Scientist: The target is a DUF4279 domain-containing protein from Stenotrophomonas.

Its sequence: MACIRTYVTLRIFSESVDVGMIGELFCLAPTSIRVRNALSSKRFEREGSLWKYSSKDQLESIDPQDHIDWLLSRLSGSEKKFDHLRDAGCVADVFCFLETGEQGGFTMTSLQMGTLCSLGLDLTWDIYRAEVQA

The starting minibinder: EHRPDQPGVRITQDKAKKTAKIEQLPYDDPDDPMAAKVTIDKDGNARIFFGPGKMKDYTVELN

Predicted complex (target, then binder):
Amino acid sequence: MACIRTYVTLRIFSESVDVGMIGELFCLAPTSIRVRNALSSKRFEREGSLWKYSSKDQLESIDPQDHIDWLLSRLSGSEKKFDHLRDAGCVADVFCFLETGEQGGFTMTSLQMGTLCSLGLDLTWDIYRAEVQA
Amino acid sequence: EHRPDQPGVRITQDKAKKTAKIEQLPYDDPDDPMAAKVTIDKDGNARIFFGPGKMKDYTVELN
Repeated sequence: MACIRTYVTLRIFSESVDVGMIGELFCLAPTSIRVRNALSSKRFEREGSLWKYSSKDQLESIDPQDHIDWLLSRLSGSEKKFDHLRDAGCVADVFCFLETGEQGGFTMTSLQMGTLCSLGLDLTWDIYRAEVQA
Repeated sequence: EHRPDQPGVRITQDKAKKTAKIEQLPYDDPDDPMAAKVTIDKDGNARIFFGPGKMKDYTVELN
């Protein structure tokens, strides 16, 4: 059994840019936001707000290629938008989740890596191996 | 907050060099020592899979 569950998430961390403006800039409704308020005592998170746009619960595929392509198709042509956000102090990356069985794996195509590079987006795969019942 | 205590892979791009670096994130489970293994085909596509052993960094030419 290979992939059981997968999704990808664009994450934009912002200390100064309003999260509503991020959605307007991309013409995308966020799938979730987190507003960091000054009363938080936790120190393990980046400061500021977090804007997320995720394929989780949006795409029923168990193929990681479909989830990466889903995200990149929605970000097509956004290089300057990401440059603008970074100039304003935002940090952006892609967080990818893969739950897989013993023989699990995935492919990153040259085109996908090239597109991520042009957008300035580093990518992290968090791999969770499903427990095998005896 | 999805800091894995399981194997993970980071892919970072260097726009000036037109390369991508593929590296394993820190993973410390002595009962299940797994590493990402990477196979790169002639078109620059990277197949990433997991097996026993240690990972080395991989660099892929883009474009």

What is the site like?

Colleague: Target strands around F106 to M108 and L123 to I127 offer backbone hydrogen bonds, beside a helix bearing M113, L116 and C117. All structures and binding effects here are computed predictions, not experimental findings.

Scientist: I'll call the best design so far the parent. Mutated residues are the binder's, and their contact partners are the target's. First come G44→H and I48→F, in strand 4. G44 grazes S110 and M113, while I48 pairs backbones with F106 and rests against F106 and M108. Is this a gain-of-binding design?

Colleague: No, it is predicted to lose binding. Both positions keep their contacts, and binder D43 and F50 even add hydrogen bonds, so the contacts don't explain the loss.

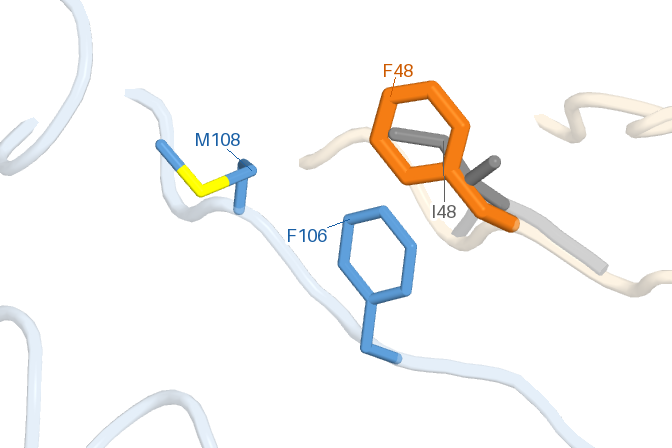
I48→F beside target F106 and M108, with the old side chain gray, the new one orange and target residues blue. In every panel, a dashed line is a polar contact in that particular model; the text follows the consensus of the predictions, so the two can differ.

Scientist: D14, in strand 1, only brushes C117. Say whether D14→N hurts or helps.

Colleague: Neither, by prediction, so the parent stays. Asparagine is just as peripheral, suggesting the charge matters little.

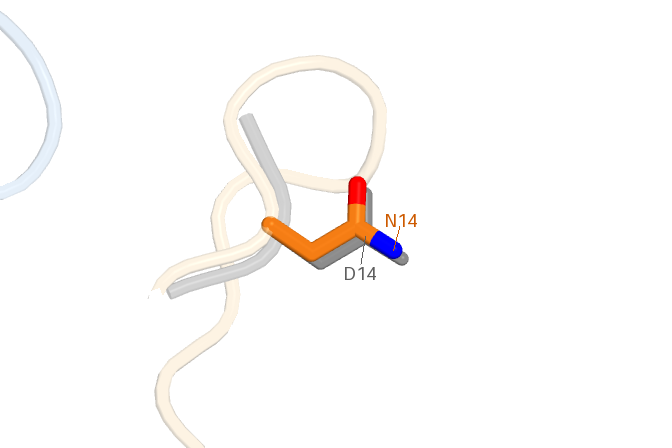
D14→N, with no target residue close enough to draw.

Scientist: Now D14→N comes with Q6→W, where the loop glutamine leans on Y128. Is this a better binder than the parent?

Colleague: Yes, it is predicted to be better and becomes the parent. W6 reaches E102, I127, Y128 and R129. Since D14→N alone is neutral, the broad tryptophan ring probably supplies the gain.

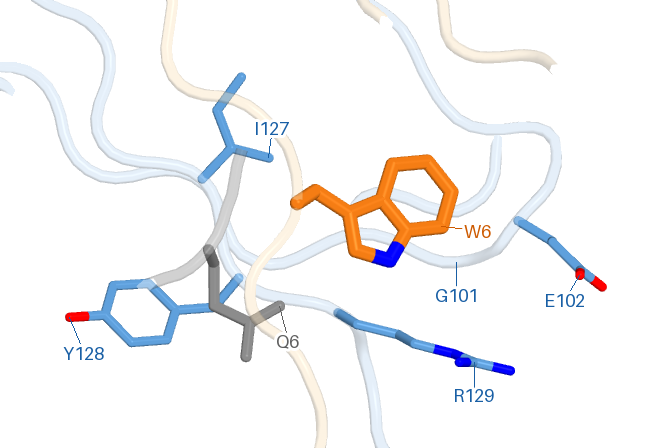
Q6→W among target G101, E102, I127, Y128 and R129.

Scientist: Does I48→K, replacing the isoleucine against F106 and M108, strengthen or weaken the complex?

Colleague: It greatly weakens the modelled complex, and no reliable pose emerges. Burying a charge against those nonpolar side chains is probably too costly.

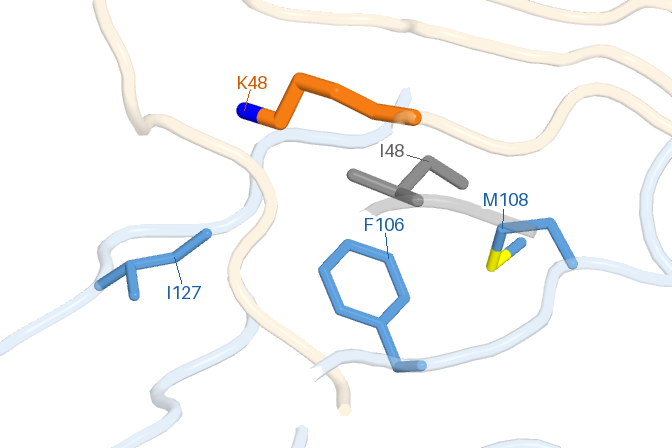
I48→K laid onto the parent's pose, near target F106, M108 and I127.

Scientist: Take I48→E at that same spot, with R10→N in strand 1, where arginine skims L123 and T124. Does the pair help or hurt?

Colleague: It hurts badly in the prediction, leaving the binder's placement uncertain. Another charge at position 48 is the likely cause, though this design doesn't separate the mutations.

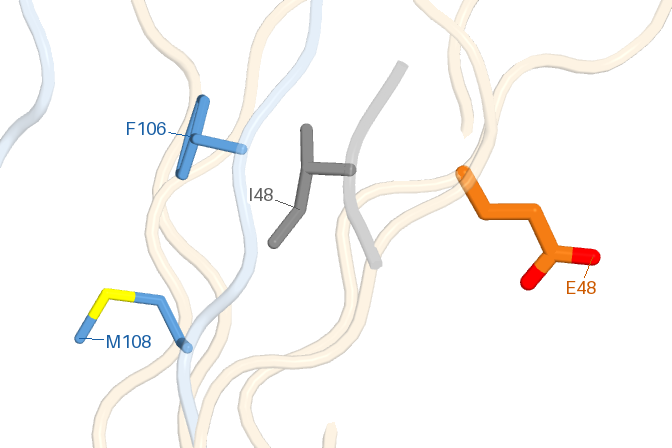
I48→E laid onto the parent's pose, beside target F106 and M108.

Scientist: Next are R10→L, I11→R and L62→M. R10 is marginal, I11 contacts M108 and L123 and pairs backbones with L123, and loop residue L62 meets M113, G114 and C117. Does this gain binding?

Colleague: No, predicted binding falls sharply, with no trustworthy pose. Arginine in the nonpolar surroundings of position 11 is a plausible cause, but any of the three could contribute.

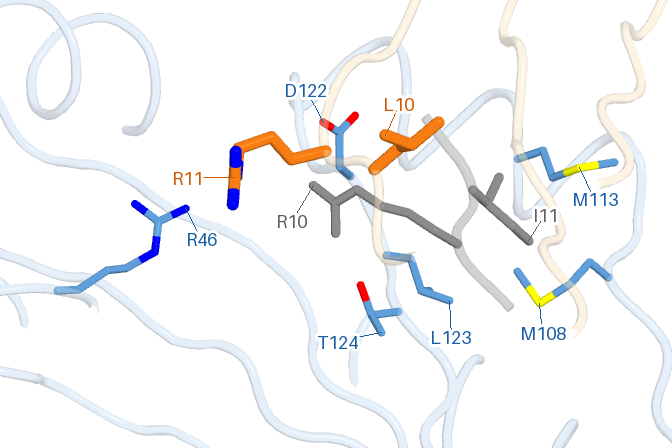
I11→R and R10→L laid onto the parent's pose, near target M108, M113, L123 and T124.

Scientist: A46, in strand 4, pairs backbones with M108. Say whether A46→L hurts or helps.

Colleague: It hurts predicted binding. Leucine reaches M113, but binder I11 loses its packing against M108, and binder Q13 loses L116 and D122. In this pose, the bulk may displace its neighbors, outweighing contacts gained elsewhere.

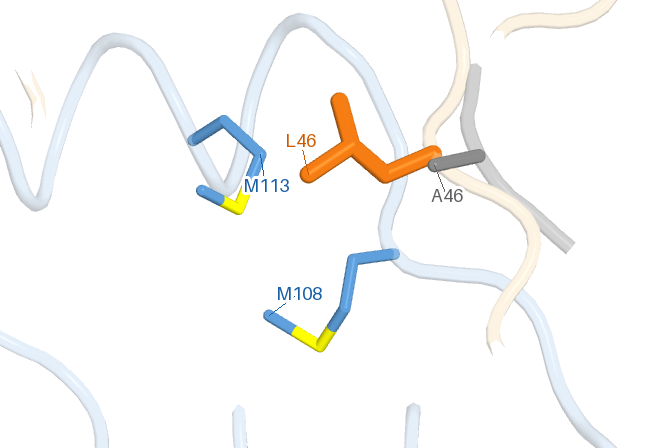
A46→L beside target M108 and M113.

Scientist: In the same strand, R47 lies against G105 and F50 against I127. Is the design with R47→M and F50→K a better binder?

Colleague: No, it is predicted to be far poorer and cannot be placed reliably. Trading an aromatic ring for a charge beside I127 may be responsible, though neither mutation is isolated.

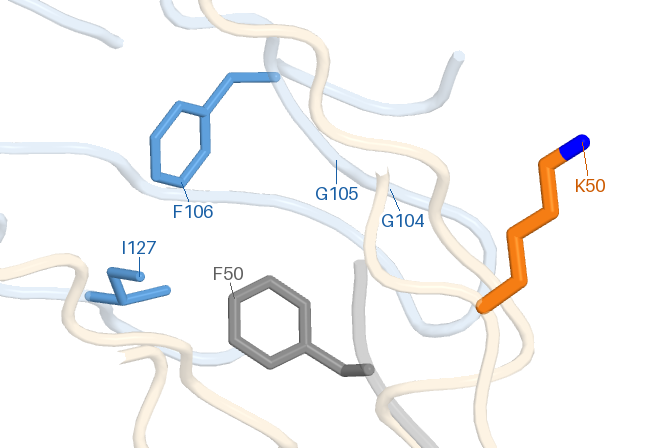
F50→K laid onto the parent's pose, near target G104, G105, F106 and I127.

Scientist: Consider W6→R with Q13→F. W6 covers E102 and I127 to R129. Q13, in strand 1, touches L116 and C117 and hydrogen-bonds to L121 and D122. Is the complex strengthened or weakened?

Colleague: Neither, as modelled, so the parent stays. F13 spreads over M113, L116, C117, L121 and D122, while R6 keeps only Y128. A gain and a loss may cancel.

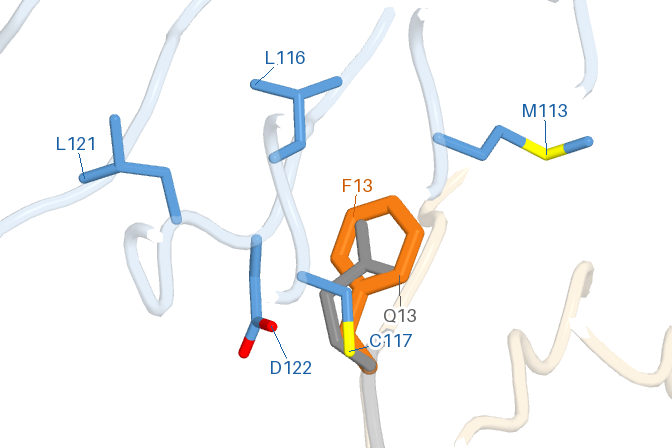
Q13→F among target M113, L116, C117, L121 and D122.

Scientist: Loop residue K15 touches C117 and S118 and hydrogen-bonds to the S118 backbone. Does K15→F help or hurt?

Colleague: It helps predicted binding greatly, giving a new parent. F15 nestles among M113, L116, C117, L121, D122 and L123, with a backbone hydrogen bond to D122. The pose shifts, and binder V9 and I11 give up their backbone pairing with W125 and L123. Burying the ring in the largely nonpolar groove between helix and strand probably drives the gain.

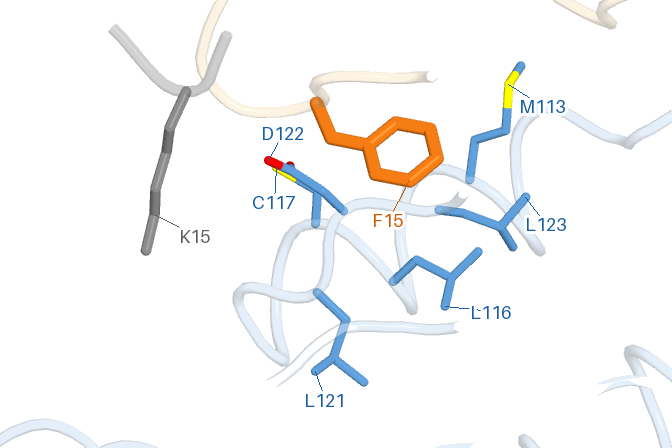
K15→F, with the old binder laid onto the new pose, among target M113, L116, C117 and L121 to L123.

Scientist: In this pose, R47 only grazes F106 and T107. Should R47→K count as a gain of binding?

Colleague: No, it is predicted to be neutral and isn't kept. Lysine settles against T107, but it preserves the charge and probably changes too little to matter.

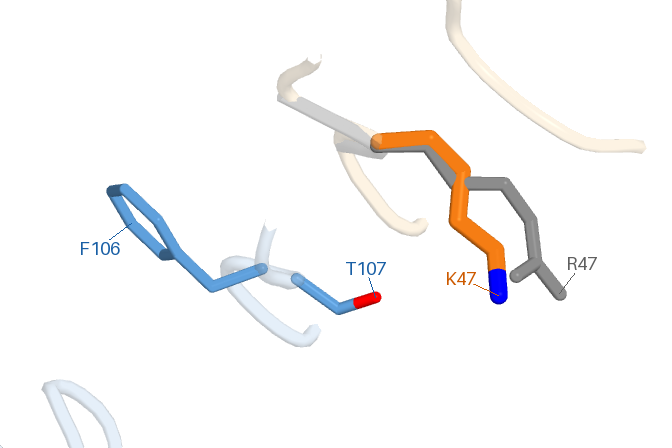
R47→K beside target F106 and T107.

Scientist: R10 now contacts T124 and forms a salt bridge with D126, while G51 in strand 4 brushes Q103. Say whether R10→N with G51→H hurts or helps.

Colleague: Neither, by prediction, so both are dropped. N10 only skims T124 to D126, and H51 stays marginal. The salt bridge seems dispensable, as surface ones often are because water competes for the charges.

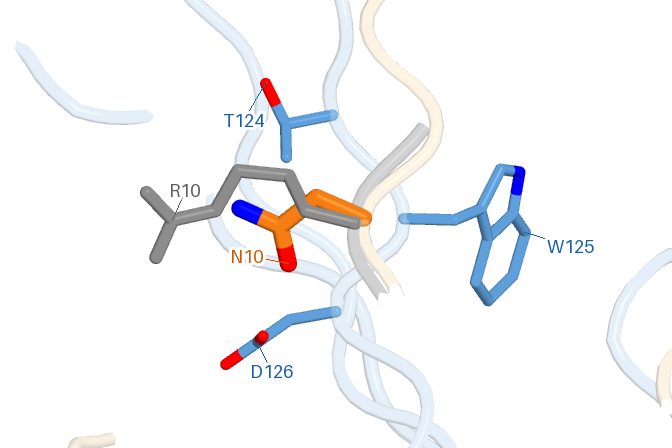
R10→N near target T124, W125 and D126.

Scientist: Q13 now pairs backbones with L123, and loop residue Y27 hydrogen-bonds to E131. Do Q13→H and Y27→N make a better binder?

Colleague: No, it is predicted to be on par, and the parent stands. H13 keeps the pairing and adds contact with M108 and L123, while N27 has no lasting partner. These changes may offset each other, or both may be minor.

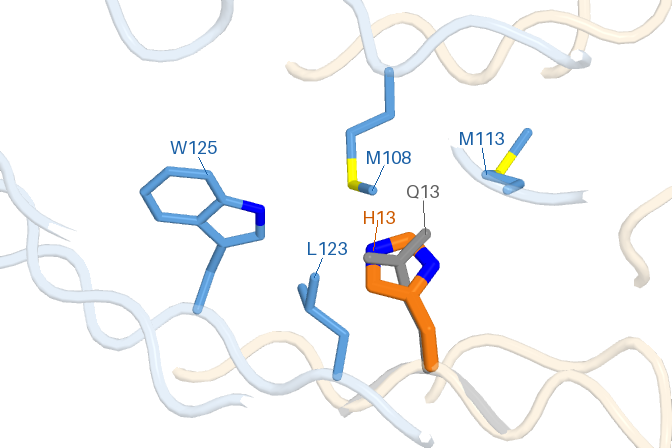
Q13→H among target M108, M113, L123 and W125.

Scientist: A46 still pairs with M108 and now touches M113. Does A46→F strengthen or weaken the complex?

Colleague: It does neither in the model and isn't kept. The ring has the same partners as alanine, while binder F15 loses L123. As with leucine in the earlier pose, extra bulk seems to buy nothing.

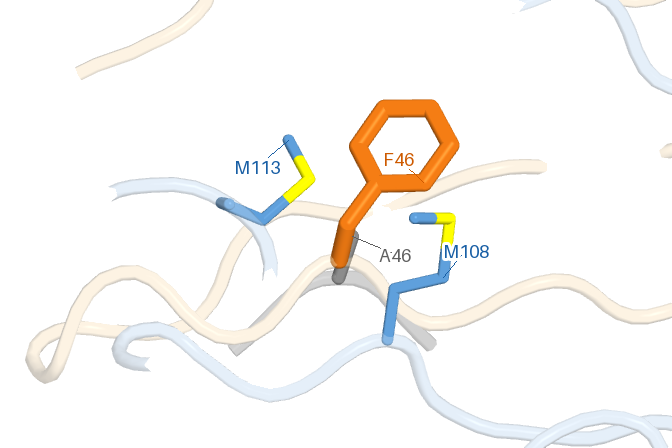
A46→F beside target M108 and M113.

Scientist: N45, in strand 4, lies against T107 and T109 and hydrogen-bonds to the S110 backbone. Does N45→L help or hurt?

Colleague: It hurts predicted binding severely. Leucine retains only T107, the pose shifts, and binder F15 loses packing against L121 and D122. The asparagine amide probably positions the binder through a hydrogen bond that leucine's side chain cannot make.

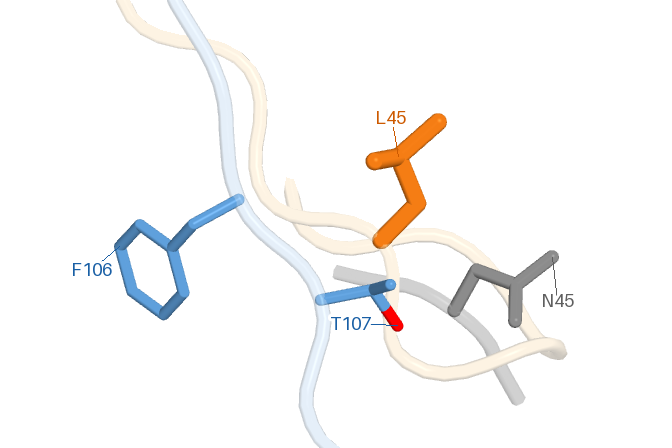
N45→L, with the old binder laid onto the new pose, near target F106 and T107.

Scientist: Loop residue D32 forms a salt bridge with R129. Is D32→R a gain-of-binding mutation?

Colleague: No, computed binding is about the same, so the parent stays. R32 puts a positive charge near R129, so the contacts don't explain the tolerance. Perhaps these flexible side chains can avoid each other.

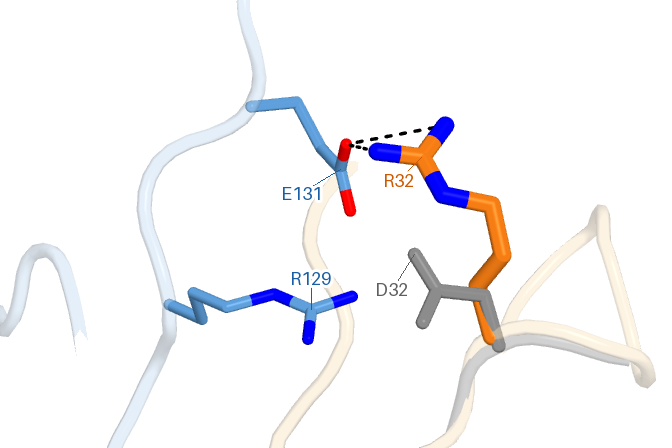
D32→R near target R129 and E131.

Scientist: Now take E1→Q, W6→R and Q13→F. Terminal E1 grazes F95 and Y128, W6 contacts E99, Y128 and A130, and Q13 pairs backbones with L123. Say whether they hurt or help.

Colleague: They help predicted binding, and all three enter the parent. Q1 merely brushes R43. R6 forms a salt bridge with E99 and meets Y128 and E131. F13 keeps the pairing and adds nonpolar contact with M108, M113 and L123. No mutation can take sole credit, but W6→R with Q13→F is neutral in the earlier pose, so the shift may have changed what suits these positions.

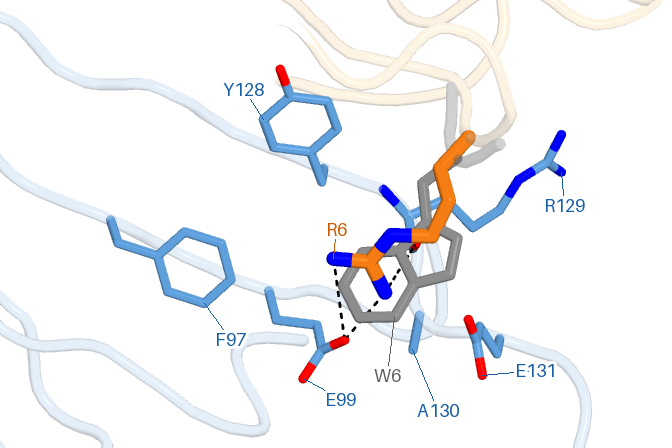
W6→R among target F97, E99 and Y128 to E131.

Scientist: R6→Y replaces that arginine bridging to E99. Is this version a better binder?

Colleague: No, they are predicted to be on par, so arginine stays. Tyrosine lies against A130 and E131 and hydrogen-bonds to E131, which may compensate for the lost bridge.

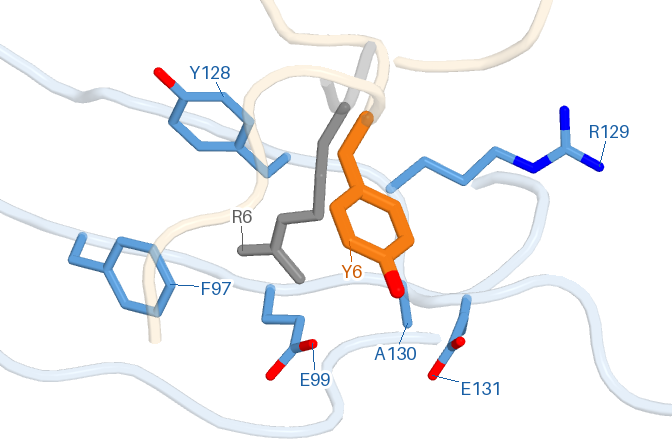
R6→Y among target F97, E99 and Y128 to E131.

Scientist: Does R6→Q, changing the same contact with E99, Y128 and E131, strengthen or weaken the complex?

Colleague: Neither, as modelled, and the parent stays. Glutamine keeps Y128 and hydrogen-bonds to E99 and the R129 backbone, so a positive charge appears unnecessary here.

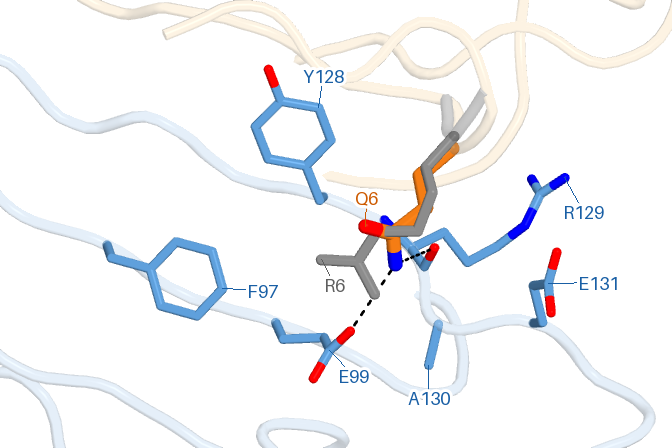
R6→Q among target F97, E99 and Y128 to E131.

Scientist: Which design is best overall?

Colleague: The one carrying E1→Q, Q6→R, Q13→F, D14→N and K15→F: QHRPDRPGVRITFNFAKKTAKIEQLPYDDPDDPMAAKVTIDKDGNARIFFGPGKMKDYTVELN

It is predicted to bind far better than the start, with a confidently modelled interface.

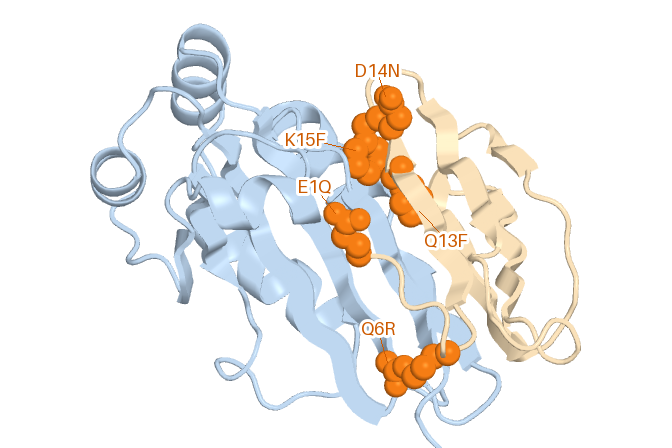
The final complex, with the target pale blue, the binder pale orange and side chains that differ from the start as orange spheres.

Scientist: So what does this target want from a binder?

Colleague: The predictions favor backbone pairing along both target strands. Binder P7, V9, I11 and F13 pair with target R129, I127, W125 and L123, while binder A46, I48 and F50 pair with target M108, F106 and G104.

Among side chains, the clearest preference is phenylalanine at binder position 15, filling the groove beside the target helix. Another at 13 fits alongside it, though its own contribution is unproven. The predictions also favor isoleucine at 48 against target F106 and M108, asparagine at 45 to hydrogen-bond to target S110, and probably an aromatic ring at 50. Alanine suffices at 46. In the final pose, position 6 accepts arginine, tyrosine or glutamine, and individual salt bridges seem to matter little.

They disfavor charge at 48, probably also at 11 and 50, and replacing the polar anchor at 45 with a nonpolar side chain.